# Mutating a minibinder against a Bacteroidota cupin protein

The target is a cupin domain-containing protein from Bacteroidota, possibly a single domain of it. The site is a largely hydrophobic surface of β-strands, bordered by loops and helices.

Target sequence: MPGPAGVAVRTRVRHRQTNGQFSCIEGVLAPKTMGPAPHVHRELDELMHVLEGTVHVLVGTEVVEVRAGGLHFRPHGIPHTFWNSSPTAPARFLDMFFHQNLEDYLEELFTRLLPEAEHQGWSPNSPQLRARLDALNARYGIVEFHDQRAPLMRQYGLK

The 64-residue starting binder: MKNYLISTDEEVVEFFKKYGRPKTDEEARELLKKVLAVIENDFESFDDWDDDDDDEYSDFIIGF

In silico complex, binder last:
């Protein structure tokens, strides 16, 4: 099972290993879990490959079901998010990042920023955490639509 | 393709060329080969792998 927050990520391939062309992470979503809040990348293109379970992707205005074995391309400039609607099974996937070292963003987020927020006791909505997230997102060309997370989670029955 | 679901390798090549880099067919197909090798877990097929790198990769990180 994925950990308590329902999302796990590990880096499989860094950009330097492909002569700067792309990187790859492996992700796991617990049952009924949304991954990132809805967001858009200025430069990053992504290719998702689902290894186990099913991932739903909201891309622009479309919701797409990506089953195990499936591929889904997300070009820069298009708002998106993704989630696992299964009540019982995790979803496992590869996400490949082109043009930008998003694996470094994820490492900073998961290994430094979020643990610091937990250590400080910052709530998910605290201005201290929001400021840190906004600064990190800006460095990586990410615009987050954080107010859209909760309504979408309610709409699709996510926790 | 409004939903960006991919059914074929050729569609991947066309998406690379339309949205990303590289822009030439030859370069896009070379990129696809590397992508497929990663999907098949065959890293040793890349000539430019950095095999001296023992920097820590993130283990599974729990949380939002």
């Amino acid at each position: 099972m994925p950990g308590p927050a329902g999302v796990a990520v590990r880096t499989r391939v860094r950009h330097r290993q492909t002569n700067g062309q792309f990187s790859c992470i492996e992700g796991v979503l617990a049952p009924k879990t949304m991954g990132p809040a809805p967001h858009v990348h200025r430069e990053l293109d992504e290719l998702m490959h689902v290894l186990e379970g099913t991932v739903h992707v909201l891309v622009g205005t479309e919701v797409v079901e990506v089953r195990a074995g499936g591929l889904h391309f997300r070009p820069h400039g298009i708002p998106h998010t993704f989630w696992n609607s299964s009540p019982t099974a995790p979803a496992r996937f590869l996400d490949m990042f082109f043009h930008q070292n998003l694996e470094d963003y994820l490492e900073e987020l998961f290994t430094r920023l979020l643990p610091e927020a937990e250590h400080q006791g910052w709530s998910p909505n605290s201005p201290q955490l929001r400021a840190r997230l906004d600064a990190l997102n800006a460095r990586y060309g990410i615009v987050e639509f954080h107010d859209q997370r909760a309504p979408l989670m309610r709409q699709y029955g996510l926790k | 393709m409004k939903n960006y679901l991919i059914s074929t390798d050729e569609e991947v090549v066309e998406f690379f060329k339309k949205y990303g880099r590289p822009k030439t067919d030859e370069e896009a197909r070379e990129l696809l080969k590397k992508v497929l090798a990663v999907i098949e877990n065959d890293f040793e097929s890349f000539d430019d792998w950095d095999d001296d790198d023992d920097d820590e990769y993130s283990d599974f990180i729990i949380g939002f």

All structures and binding outcomes here come from computation, not measurement. Each step mutates the working design, the best binder so far, and is judged against it. Mutations carry forward only where stated.

## Step 1: Tyr4Glu and Phe64Val

The Tyr4Glu/Phe64Val variant is predicted to bind less favorably. Binder Tyr4 originally lies against target Val59, His72, Pro75 and Ile78, and binder Phe64 against target Val7, Gly35, Pro36 and Phe110. The variant loses both aromatic rings and cannot be placed reliably, so its contacts are unknown.

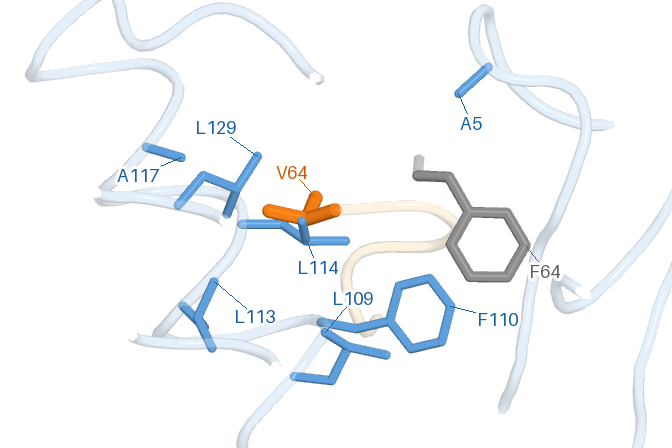
Phe64Val overlaid on the earlier pose, with the old side chain gray, the new one orange, and target residues including Phe110 and Leu113 blue. These views use one predicted model apiece and draw its polar contacts as dashes; the description keeps to bonds found in a majority of the models.

## Step 2: Tyr4Glu

Modelled alone, Tyr4Glu gives a seemingly weaker binder. Placement is again uncertain, so this mutation suffices to unsettle the model. A negative charge may be unwelcome among the ring's mostly nonpolar neighbours.

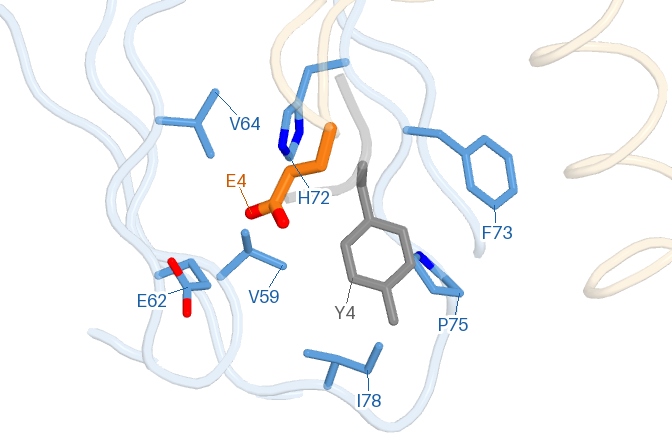
Tyr4Glu overlaid on the earlier pose, near target Val59, Glu62 and His72.

## Step 3: Tyr4Met

For Tyr4Met, the predicted verdict is a large loss. No dependable pose emerges. Methionine is nonpolar but flexible, which suggests that hydrophobicity alone cannot reproduce the tyrosine's fit.

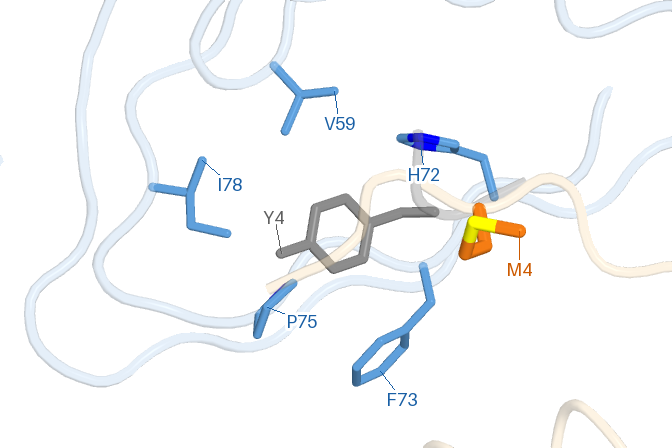
Tyr4Met beside target Val59, His72 and Pro75.

## Step 4: Tyr19His and Ile61Leu

With Tyr19His and Ile61Leu, computed binding is diminished. Binder His19 still meets target Phe73 and Pro75. Binder Leu61 keeps its contacts with target Phe110 and Thr111 and its backbone hydrogen bond to target Val9, adding packing there. Such similar contacts leave the loss unexplained.

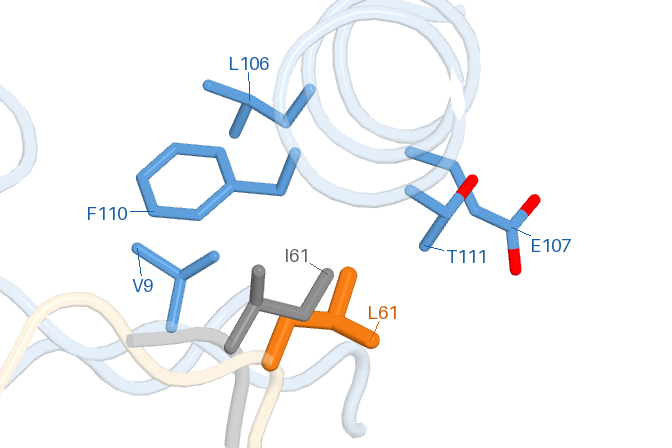
Ile61Leu beside target Val9, Phe110 and Thr111.

## Step 5: Tyr4Asn

In simulations, the Tyr4Asn variant is predicted to bind less favorably. Asparagine retains the backbone hydrogen bond to target Phe73 and touches target His72, but loses the ring's other partners. The pose shifts, suggesting that this position influences how the binder sits.

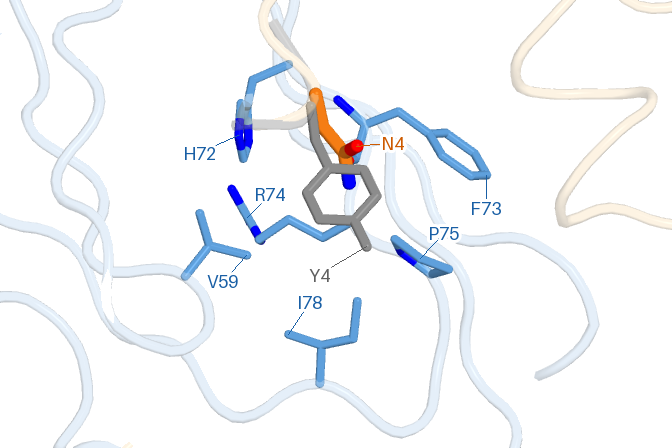
Tyr4Asn near target His72, Phe73 and Pro75.

## Step 6: Ile39Val and Glu56Val

The Ile39Val/Glu56Val variant is modelled as a far weaker binder. Ile39, in the binder's second helix, originally contacts target His49 and Met96, while the backbone of binder Glu56 hydrogen-bonds to target Arg14. Shortening the isoleucine could loosen packing, but the new pose is uncertain and neither mutation is isolated.

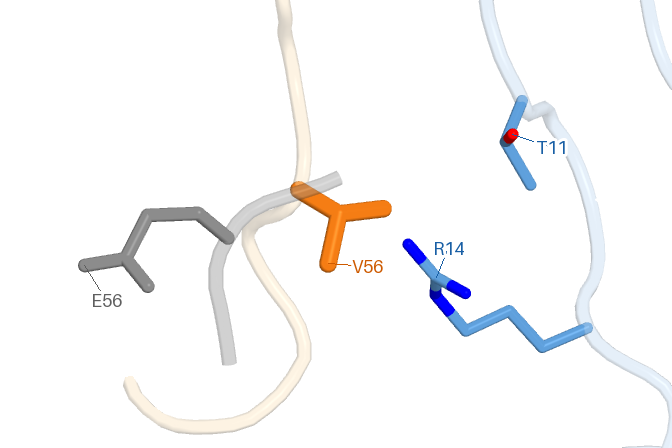
Glu56Val overlaid on the earlier pose, near target Thr11 and Arg14.

## Step 7: Asp48Glu

The computed verdict on Asp48Glu is roughly neutral. Binder Asp48 only grazes target Gln17, and glutamate finds no lasting partner. Keeping the same charge in a peripheral loop probably changes little.

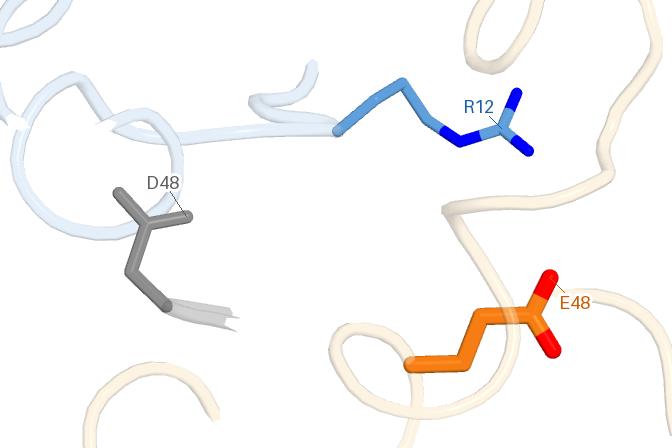
Asp48Glu near target Arg12, with the old binder overlaid on the new pose.

## Step 8: Ile6Tyr and Tyr57Gln

With Ile6Tyr and Tyr57Gln, predicted binding is greatly diminished. Binder Ile6 originally rests on target Leu71 and Phe73, pairing backbones with the former. Binder Tyr57 contacts target Thr11 and Arg14 and hydrogen-bonds to Gln17. A ring at position 6 might crowd the pairing, but no trustworthy pose confirms this, and either mutation could be responsible.

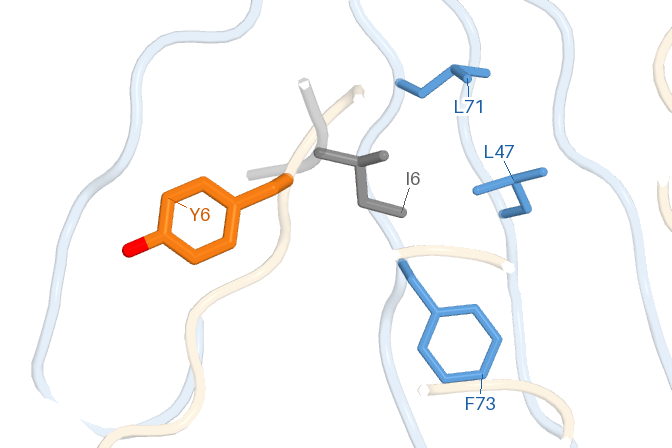
Ile6Tyr beside target Leu47, Leu71 and Phe73.

## Step 9: Asp50Ile and Tyr57Asp

The Asp50Ile/Tyr57Asp variant is predicted to bind more favorably, and it becomes the working design. Binder position 50, previously unengaged, gains a backbone hydrogen bond with target Gln17, while binder Asp57 gives up the tyrosine's contacts. Isoleucine may favor a loop shape that presents its backbone, though the gain belongs to the pair.

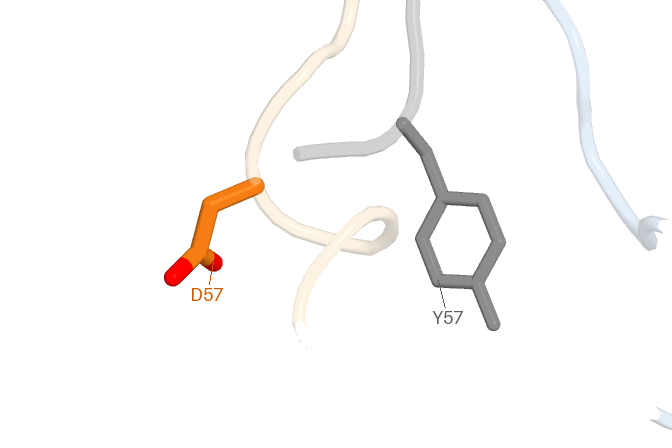
Tyr57Asp, with the old binder overlaid on the new pose and no target residue close enough to draw.

## Step 10: Leu31Ala and Val38Tyr

The modelled Leu31Ala/Val38Tyr variant appears a far weaker binder. The original residues flank target Phe22, with binder Leu31 also reaching target Gln21 and Phe98, and binder Val38 reaching target Val13 and Cys24. Alanine may leave a gap and tyrosine may overfill its space, but the complex is too uncertain to tell.

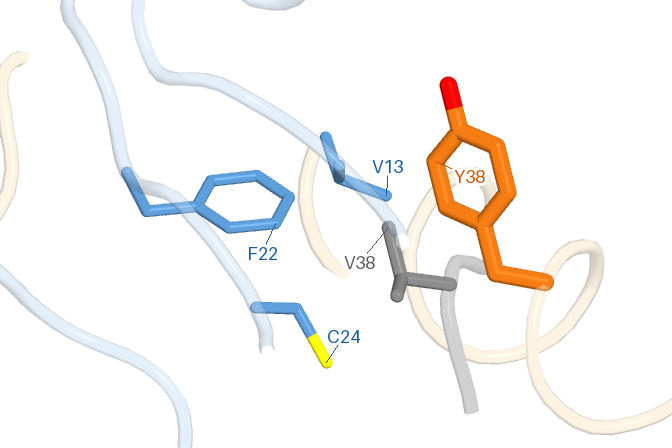
Val38Tyr beside target Val13, Phe22 and Cys24.

## Step 11: Leu31Met and Phe46His

Leu31Met with Phe46His brings a large predicted loss. Binder Met31 keeps target Phe22 and Phe98 but loses Gln21, and binder His46 loses the phenylalanine's light touch on target Thr18 and Phe22. The binder shifts and breaks backbone hydrogen bonds to target Gln17 and Val7, which may contribute.

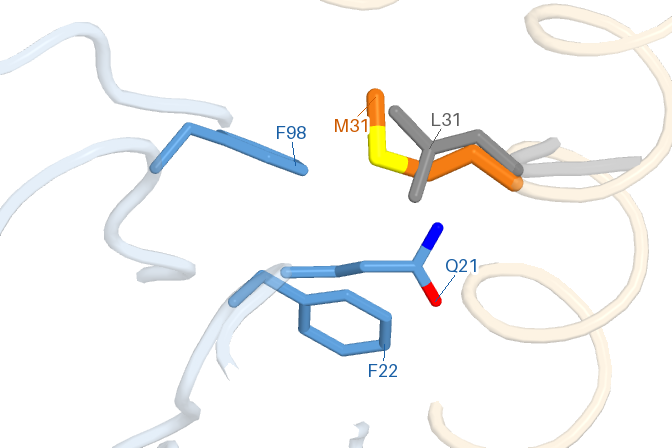
Leu31Met beside target Gln21, Phe22 and Phe98.

## Step 12: Phe15Val and Asp53Leu

With Phe15Val and Asp53Leu, computed binding is enhanced, and both carry forward. Binder Val15 still reaches target Phe73, so a ring seems unnecessary there. Binder Leu53 loses the aspartate's marginal contact with target Gln17. Gains and losses elsewhere offer no clear explanation.

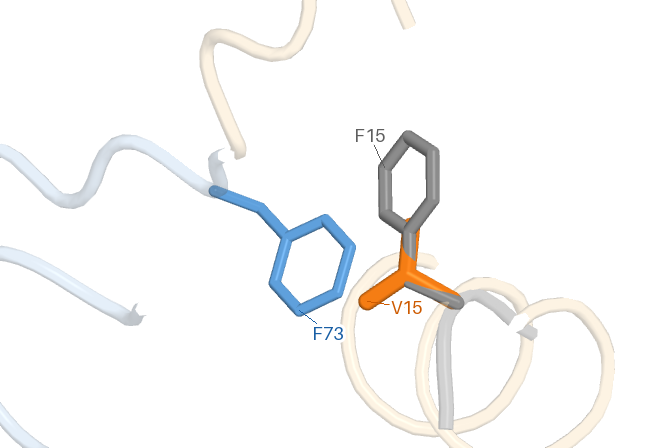
Phe15Val beside target Phe73.

## Step 13: Arg21His

From simulations, the Arg21His variant is expected to bind less favorably. Arginine only brushes target His99, whereas histidine hydrogen-bonds to it and lies against target Phe98. However, binder Ile6 loses target Phe73. Burying a polar ring may cost more than its new contacts return.

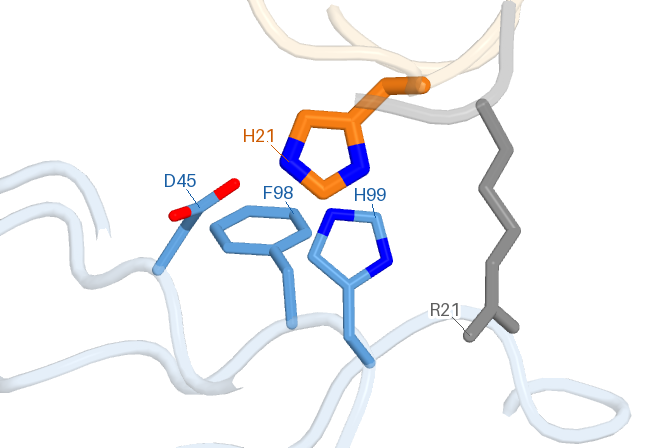
Arg21His near target Asp45, Phe98 and His99.

## Step 14: Leu5Ile and Ile62Phe

The Leu5Ile/Ile62Phe variant is modelled as a much weaker binder. Previously unengaged, binder position 62 now meets target Val9, Phe110 and Thr111. But where binder Leu5 rests on target Val64, Val66 and His72, isoleucine merely skims Leu71 and His72, and binder Asn3 loses its hold. Branching near the backbone may disturb this segment.

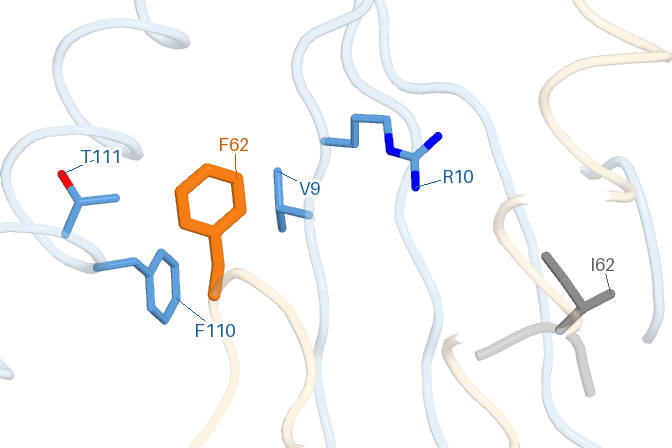
Ile62Phe near target Val9 and Phe110, with the old binder overlaid on the new pose.

## Step 15: Tyr4Glu and Phe46Tyr

For Tyr4Glu with Phe46Tyr, the predicted verdict is a large loss. Beforehand, binder Tyr4 is well packed around target Phe73, while binder Phe46 has no stable partner. No reliable pose results, echoing Tyr4Glu alone, although Phe46Tyr may contribute.

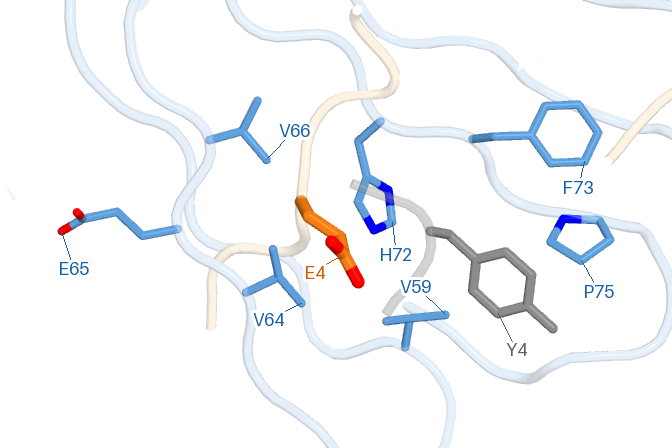
Tyr4Glu overlaid on the earlier pose, near target Val64, His72 and Phe73.

## Step 16: Arg21Ile

Arg21Ile enhances predicted binding and joins the working design. A glancing contact with target His99 becomes packing against target Asp45, Phe73, Phe98 and His99. Binder Leu53 and Phe60 also gain contacts. Given histidine's result, this partly aromatic patch seems to prefer a compact nonpolar side chain.

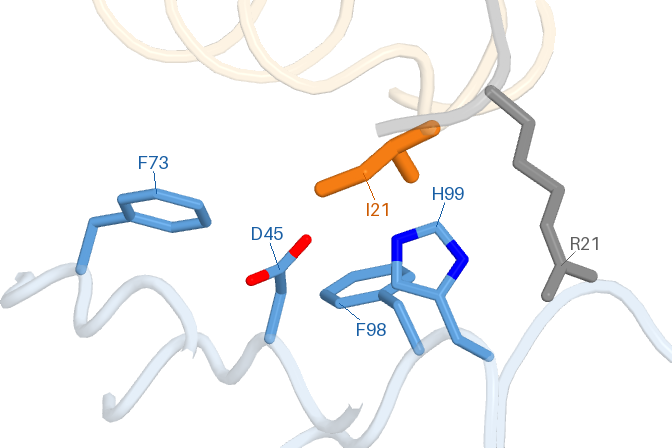
Arg21Ile among target Asp45, Phe73, Phe98 and His99.

## Step 17: Asp59Ile

The Asp59Ile variant is predicted to bind about as favorably as the working design. Aspartate lightly touches target Val9 and Arg10, and isoleucine only the latter. Added hydrophobicity probably achieves little without a surface to cover.

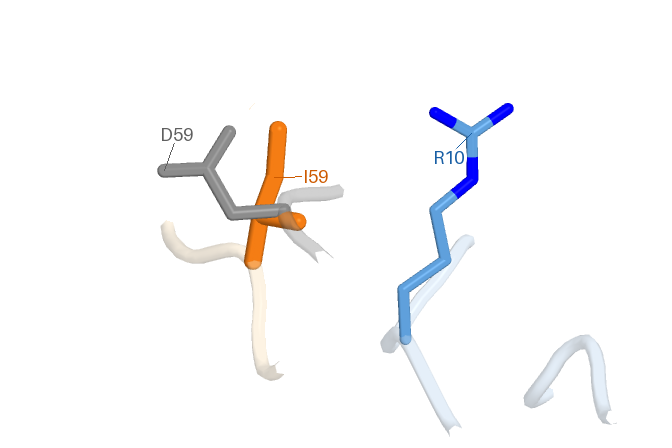
Asp59Ile near target Arg10.

## Step 18: Tyr4Gly and Pro22Ala

The modelled Tyr4Gly/Pro22Ala variant is seemingly a stronger binder, and both mutations are kept. Glycine gives up the ring's packing but preserves the backbone hydrogen bond to target Phe73. The pose shifts, and binder Met1 now meets that phenylalanine. Binder position 22 has no lasting contact before or after. Both mutations loosen the backbone, perhaps letting the binder resettle, but their effects cannot be separated.

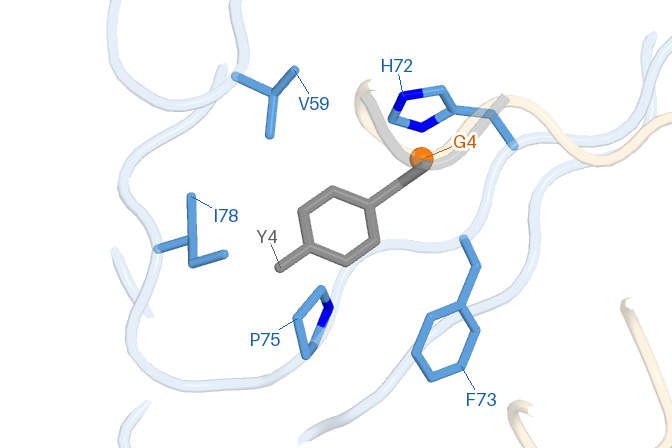
Tyr4Gly near target His72, Phe73 and Pro75.

## Step 19: Phe16Trp and Asn41Glu

The computed verdict on Phe16Trp with Asn41Glu is a loss. Binder Trp16 keeps the contact with target Phe98, but binder Glu41 trades asparagine's hydrogen bond to target Arg12 for a faint touch, despite the complementary charge. The pose shifts, possibly reflecting the extra bulk or the lost bond.

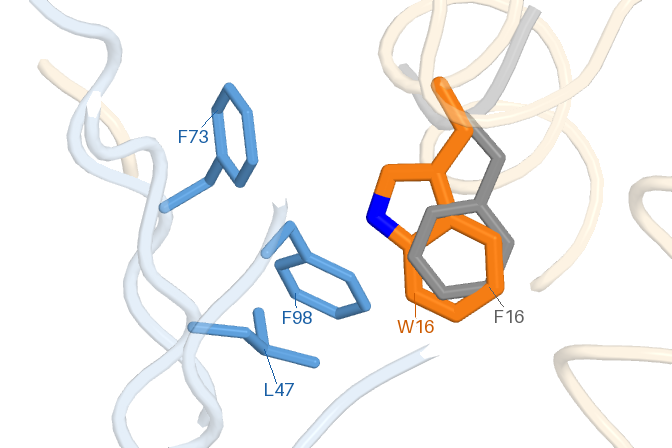
Phe16Trp beside target Leu47, Phe73 and Phe98.

## The final design

The best design, from step 18, carries Tyr4Gly, Phe15Val, Arg21Ile, Pro22Ala, Asp50Ile, Asp53Leu and Tyr57Asp. It is predicted to bind far better than the start, with a confidently modelled interface.

Final sequence: MKNGLISTDEEVVEVFKKYGIAKTDEEARELLKKVLAVIENDFESFDDWIDDLDDEDSDFIIGF

Its C-terminal contacts have rearranged along the way. Binder Asp57 now forms a salt bridge with target Arg16 and binder Leu53 meets target Gln17, while the backbone bond from binder Ile50 no longer appears.

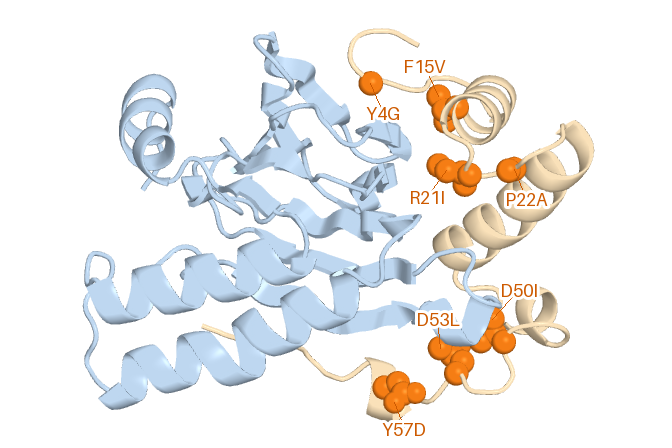
The final complex, with the target pale blue, the binder pale orange and mutated side chains as orange spheres.

## What this target wants

The predictions favor nonpolar coverage of target Phe73 and Phe98 by binder Val15, Phe16, Tyr19 and Ile21, with isoleucine at 21 the only gain traced to one mutation. They also favor keeping aliphatic binder Leu31, Val35, Val38 and Ile39 over the surface around target Phe22 and Met96, and polar Asn41 bonded to target Arg12.

At the binder's N-terminus, they favor backbone pairing from positions 4 and 6 to target Phe73 and Leu71, with leucine at 5 and isoleucine at 6. Glycine suits position 4, at least alongside Ala22.

The models disfavor glutamate, methionine or asparagine at binder position 4 and histidine at 21. Larger aromatics at 6, 16 and 38 also look risky, though each appears only in a paired mutation. Extra contacts alone do not ensure better predicted binding, so judge each mutation across the whole interface.